Mutating an antibody Fv against a bacterial cytidine deaminase

The target was cytidine deaminase from Pseudomonadota: MPNSAPQTSERSLSEHDLVAAVKEAQKQAYAPYSNFPVGAVIRTASGQIFSGCNVENASYPEGTCAEAGAIANMVMHGGRDIAEIYVIGNGDGLVSPCGGCRQRIREFSNPNTTIHICGPEGVRKVITISELLPYSFGPEHLIPKQAG

The starting heavy and light chains, each numbered sequentially, were: VH: EVQLQQSGPELVQPGASVKISCKTSGYNLNTAFIHWVKQSHGKSLEWIGGIWLSDGSKSYKQSFKDKATLTVDKSSSTAYMELNSLTSEDSAVYYCATSELLYWGQGTLVTVSA VL: DILLTQSPAILSVSPGERVSFSCRASQSVLTRLHWFQQRINGSPRLLIEYATESLSGIPSRFSGSGSGTDFTLTINSVESEDIADYYCQQSVEMPYTFGSGTKLEIK

All structures and binding effects described here were predicted by computation, and none was measured.

Step 1 introduced heavy D55N + light L55P into the starting design, the initial template. Heavy D55, in CDR-H2, formed a salt bridge with target K23, while light L55, in CDR-L2, had no stable contact. The pair was predicted to diminish binding and was discarded. Heavy N55 only grazed K23, and light P55 made no lasting contact. Removing the charge opposite the lysine was a likely cause, although proline might also have strained its loop.

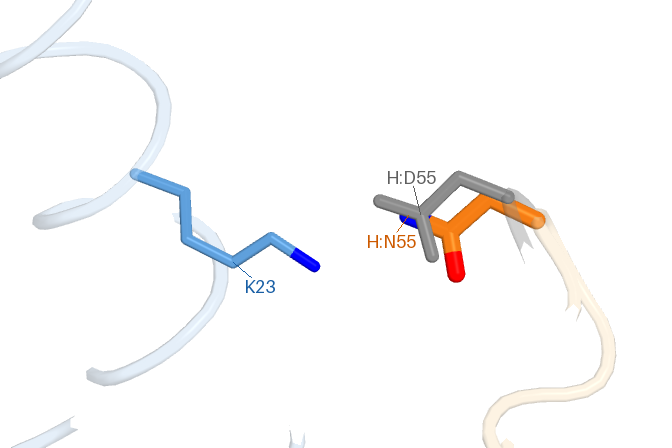
Heavy D55N is shown near target K23, with the old side chain in gray, the new one in orange and the target in blue. These views use one predicted model apiece and draw its polar contacts as dashes; the discussion ignores those that don't recur across predictions.

Step 2 combined heavy D55Q + heavy S99N + light L30E. Heavy D55 paired with target K23, heavy S99 in CDR-H3 lay against target H16, and light L30 in CDR-L1 rested on target V126 and T128. Predicted affinity was much lower, and the template was kept. The antibody could not be placed reliably, so the new contacts were unknown. Losing the aspartate's charge and putting a carboxylate beside a valine were both plausible costs.

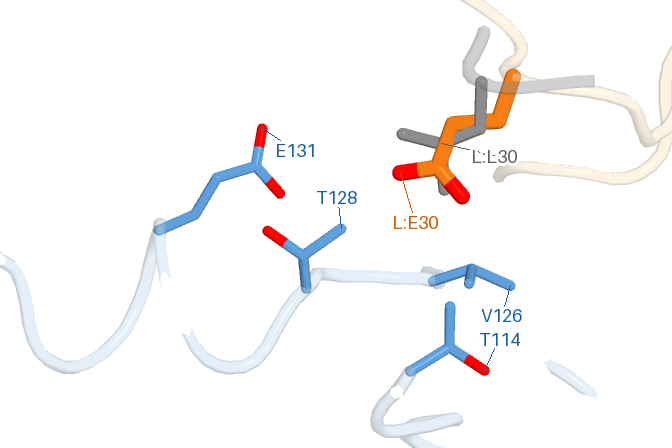
Light L30E is shown with target T114, V126, T128 and E131.

Step 3 altered CDR-L3 with light V92I + light E93P. Light V92 packed against target V126 and shared a backbone hydrogen bond with it, and light E93 formed a salt bridge with target K125. The mutations were predicted to destabilize the complex severely and were dropped. The antibody shifted, and although light I92 still touched V126, the salt bridge vanished along with the loop's hydrogen bonds to the backbone of target V123, R124 and V126. Proline, which is rigid and lacks an amide hydrogen, probably disrupted the pairing with this target strand.

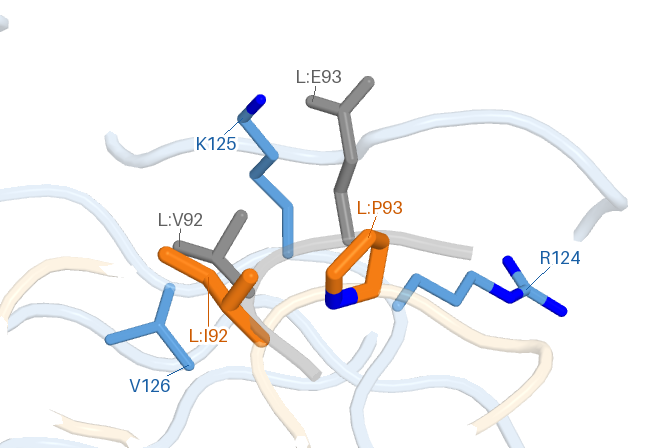
Light V92I + light E93P are shown with target R124, K125 and V126.

Step 4 tested heavy W52Q + light R32Y. Heavy W52, in CDR-H2, covered target H16, V19 and E121 and hydrogen-bonded to the backbone of P120 and E121. Light R32, in CDR-L1, formed a salt bridge with target E15 and touched V126. The combination was predicted to be neutral, leaving the template unchanged. In a shifted pose, heavy Q52 made only glancing contacts, whereas light Y32 packed against target H116 and V126 and hydrogen-bonded to H116. A gain from the tyrosine may have offset the loss of the tryptophan.

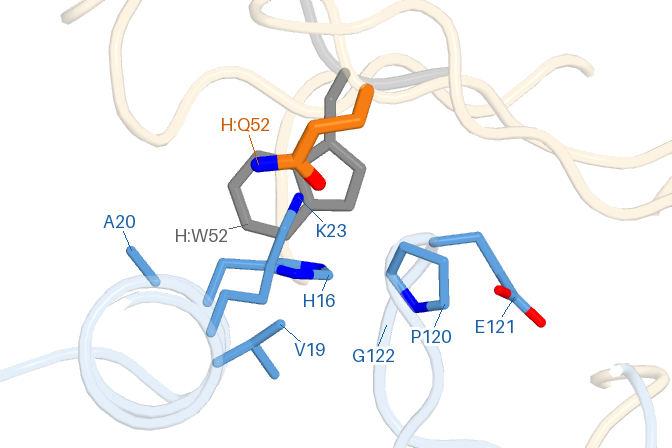
Heavy W52Q is shown with target H16, V19, A20, K23 and P120 to G122.

In step 5 the mutations were heavy S57K + light L30V + light Y96W. Heavy S57, in CDR-H2, touched target P120, light L30 spanned target V126 and T128, and light Y96, in CDR-L3, hydrogen-bonded to the backbone of target V123. The set was predicted to be deleterious and was not retained. Heavy K57 still touched P120, but the shorter light V30 lost V126, and light W96 lost the hydrogen bond. Either loss could have mattered, as could a positive charge near target K23.

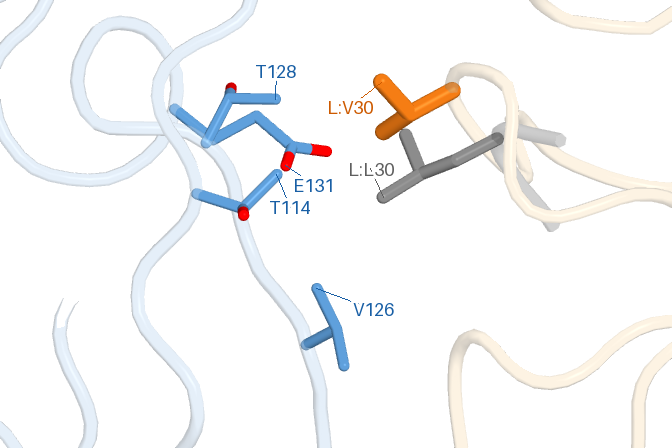
Light L30V is shown with target T114, V126, T128 and E131.

Step 6 made heavy N30K + heavy S57D. Heavy N30, in CDR-H1, had no persistent contact, and heavy S57 lay against target P120. This pair was predicted to boost binding and became the template. Heavy D57 kept the P120 contact and joined heavy D55 in pairing with target K23. Heavy K30 stayed clear of the target, although nearby heavy T31 now touched target D17. The added salt bridge was the likeliest explanation, consistent with lysine's poorer showing at heavy 57, but the mutations were not tested separately.

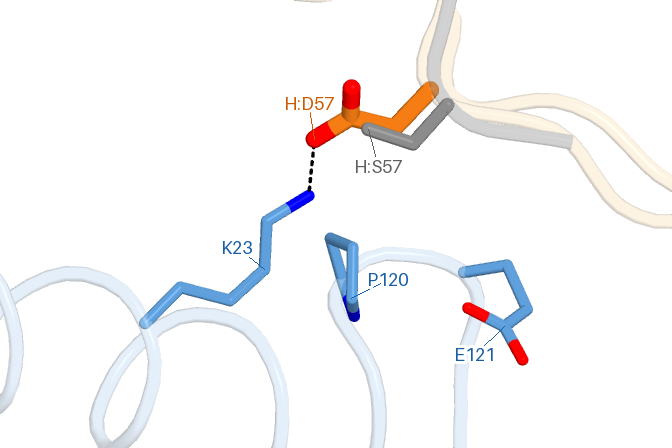
Heavy S57D is shown with target K23, P120 and E121.

Step 7 brought together heavy S99N + light R32Y + light M94S. Heavy S99 touched and hydrogen-bonded to target H16, and light R32 contacted target E15 and V126. Light M94, in CDR-L3, lay along target E121 to R124, with a backbone hydrogen bond to R124. Predicted affinity was higher, and all three were carried forward. Heavy N99 bonded to H16 through its backbone, light Y32 again engaged target H116 and V126, and light S94 preserved the R124 bond despite losing methionine's packing. Heavy W52 also reached target K23 and heavy E100 bonded to target S14, while light Y96 lost its bond to V123. The tyrosine's ring and hydroxyl plausibly suited H116, though its share of the gain was unknown.

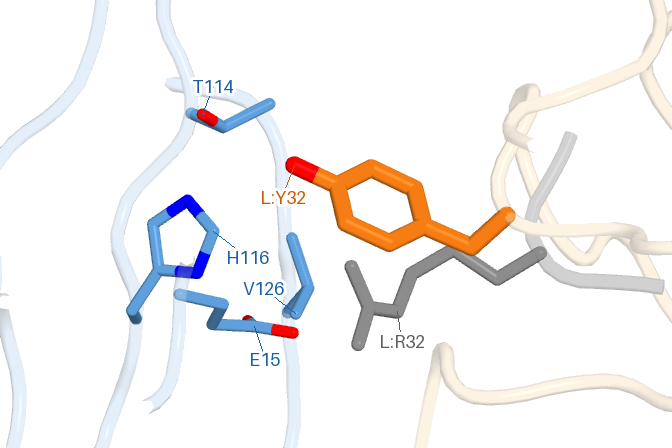
Light R32Y is shown with target E15, T114, H116 and V126.

Step 8 applied heavy E100Q + light S94D. Heavy E100, in CDR-H3, lay against target S14, E15 and H16 and hydrogen-bonded to S14 and H16, despite the like charge of E15. Light S94 held the backbone bond to target R124. The pair was predicted to be strongly deleterious and was rejected. No dependable binding geometry emerged. The glutamate's hydrogen bonds may have outweighed its repulsion from E15, or aspartate may have been unwelcome near target E121.

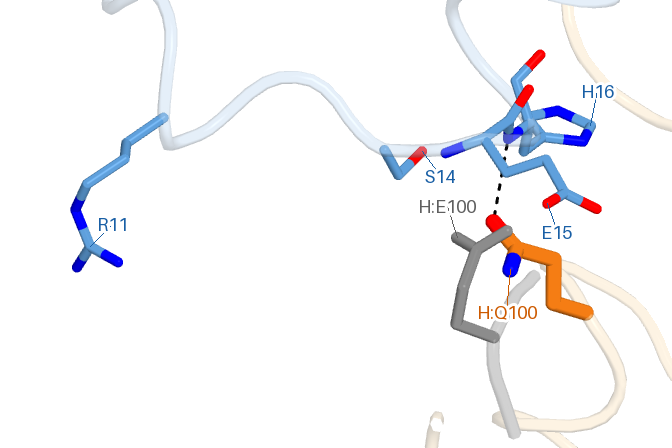
Heavy E100Q is shown with target R11, S14, E15 and H16.

Step 9 examined heavy F33Y + heavy W52T. Heavy F33, in CDR-H1, packed against target H16. Heavy W52 covered target H16, V19, A20, K23 and E121 and bonded to the backbone of P120 and E121. These mutations were predicted to destabilize the complex, so the template stood. Heavy Y33 maintained its contact, but heavy T52 no longer engaged the target, and heavy E100 lost hydrogen bonds to S14 and H16. Threonine was probably too small to replace the indole ring, a loss that light R32Y may have masked in step 4.

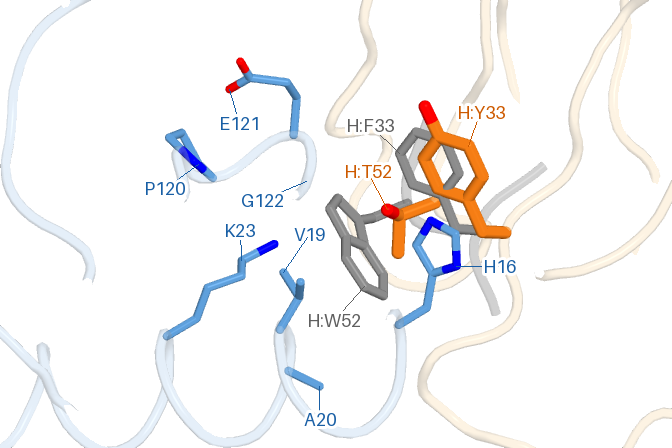
Heavy F33Y + heavy W52T are shown with target H16, V19, A20, K23 and P120 to G122.

Step 10 comprised heavy E100Y + light Q27Y + light E49W. Heavy E100 bonded to target S14 and H16, light Q27 in CDR-L1 brushed target K125, and framework residue light E49 formed a salt bridge with target R11. Predicted affinity fell sharply, and none was kept. The arrangement of the complex was too uncertain to assign contacts. Bulky rings in place of the glutamates could have removed polar interactions and crowded the interface.

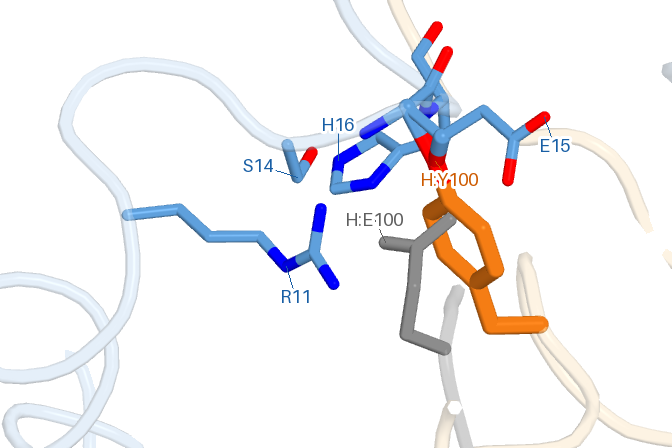
Heavy E100Y is shown with target R11, S14, E15 and H16.

Step 11 introduced heavy S59N + light E93W + light S94Y. Heavy S59, in CDR-H2, touched target E121, light E93 paired with target K125, and light S94 bonded to the backbone of target R124. The set was predicted to diminish binding greatly and was abandoned. Heavy N59 still touched E121. Light W93 lay against K125 without a salt bridge, and light Y94 packed along target G122 to R124 without the backbone bond. Aromatic packing apparently could not replace those polar interactions.

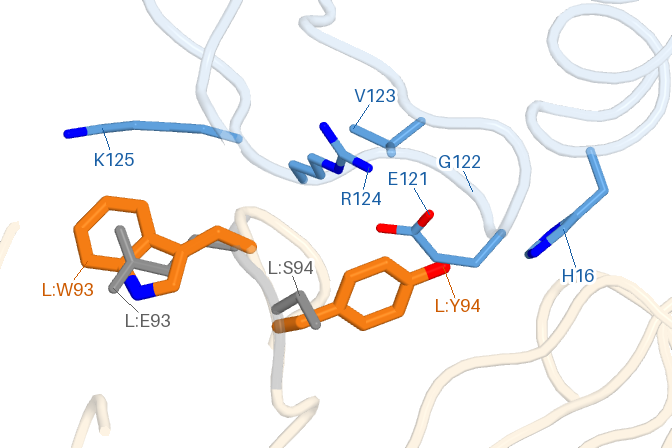
Light E93W + light S94Y are shown with target H16 and E121 to K125.

Step 12 tried heavy S59G + heavy L102D. Heavy S59 lay against target E121, and heavy L102, in CDR-H3, had no consistent contact. Predicted affinity was essentially unchanged, and the template remained. Heavy G59 scarcely reached E121, heavy D102 made no stable contact, and light E49 lost its salt bridge with target R11. Neither original side chain seemed essential.

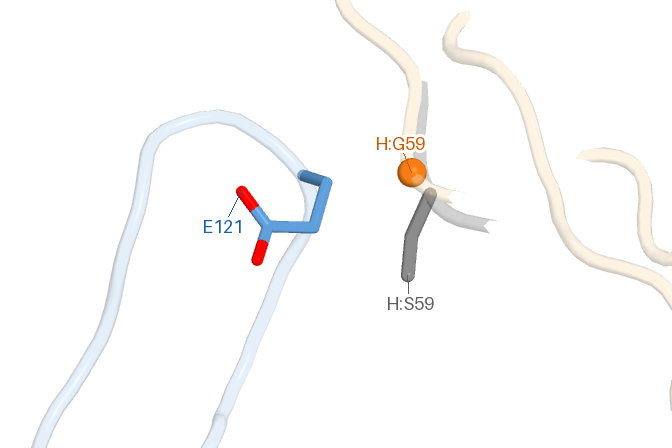
Heavy S59G is shown beside target E121.

Step 13 paired heavy S59G + light Y96R. Heavy S59 touched target E121, while light Y96 by now only skimmed target H16. The pair was predicted to stabilize the complex and was adopted. Light R96 formed a salt bridge with target E15, heavy G59 had little contact, and light E49 again let go of R11. Since S59G had also appeared in the neutral step 12, arginine was the more probable source of the gain. It restored the positive partner that E15 had lost with light R32Y, and may have eased the repulsion from heavy E100.

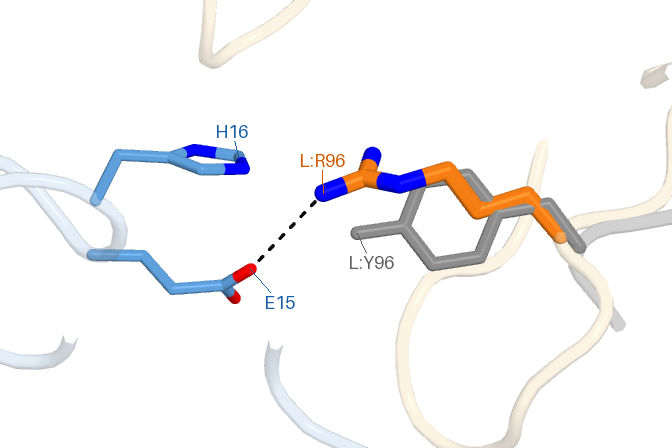
Light Y96R is shown with target E15 and H16.

Step 14 made light L30N + light E93Y. Light L30 rested on target V126 and T128, and light E93 paired with target K125. The mutations were predicted to be deleterious and were set aside. Light N30 only grazed target T114 and T128, and light Y93 touched K125 without complementing its charge. Lost nonpolar packing and the lost salt bridge probably both contributed.

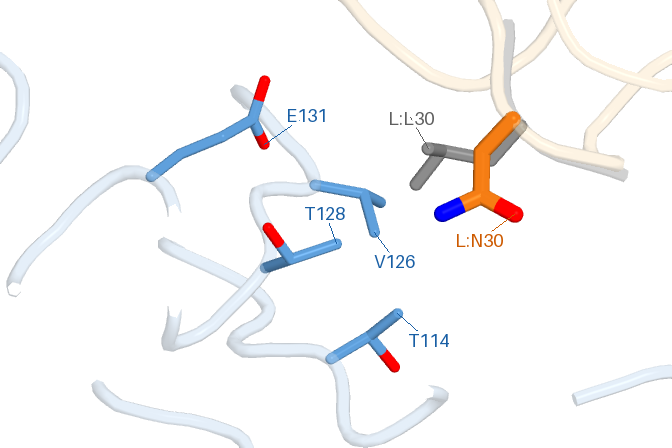
Light L30N is shown with target T114, V126, T128 and E131.

The best design was therefore the template from step 13, carrying heavy N30K + S57D + S59G + S99N and light R32Y + M94S + Y96R. Its predicted affinity was far higher than that of the starting design, and its interface was modelled with confidence. The model also placed light CDR-L2 and nearby framework against target Q7 to R11, with light E53 pairing with R11.

Its sequences were: VH: EVQLQQSGPELVQPGASVKISCKTSGYNLKTAFIHWVKQSHGKSLEWIGGIWLSDGDKGYKQSFKDKATLTVDKSSSTAYMELNSLTSEDSAVYYCATNELLYWGQGTLVTVSA VL: DILLTQSPAILSVSPGERVSFSCRASQSVLTYLHWFQQRINGSPRLLIEYATESLSGIPSRFSGSGSGTDFTLTINSVESEDIADYYCQQSVESPRTFGSGTKLEIK

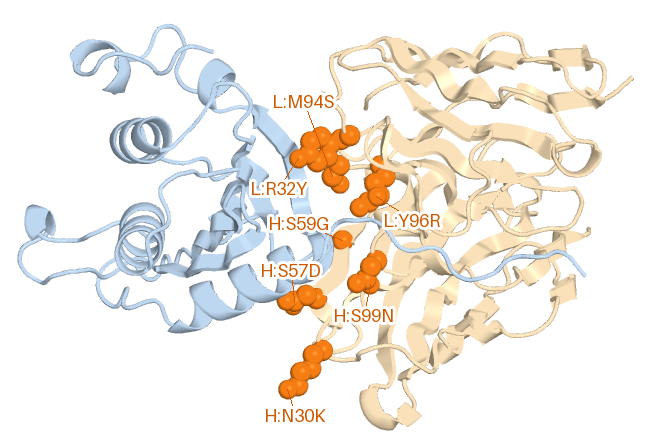
The final complex is shown with the target in pale blue, the antibody in pale orange and the mutated side chains as orange spheres.

Overall, the predictions favored matched charges: aspartates at heavy 55 and 57 for target K23, glutamate at light 93 for target K125, and arginine at light 96 for target E15. Around target H16 they favored aromatic rings at heavy 33 and 52 and a hydrogen-bonding glutamate at heavy 100. Near target V126 they favored leucine at light 30 and tyrosine at light 32, which also reached target H116. Light 92 and 94 carried backbone bonds to target V126 and R124, with valine and serine sufficing. The predictions argued against proline or added aromatic bulk in CDR-L3, shorter or polar residues at light 30, and loss of the charges at heavy 55, heavy 100 and light 93, although each of these preferences was inferred from mutations made in combination.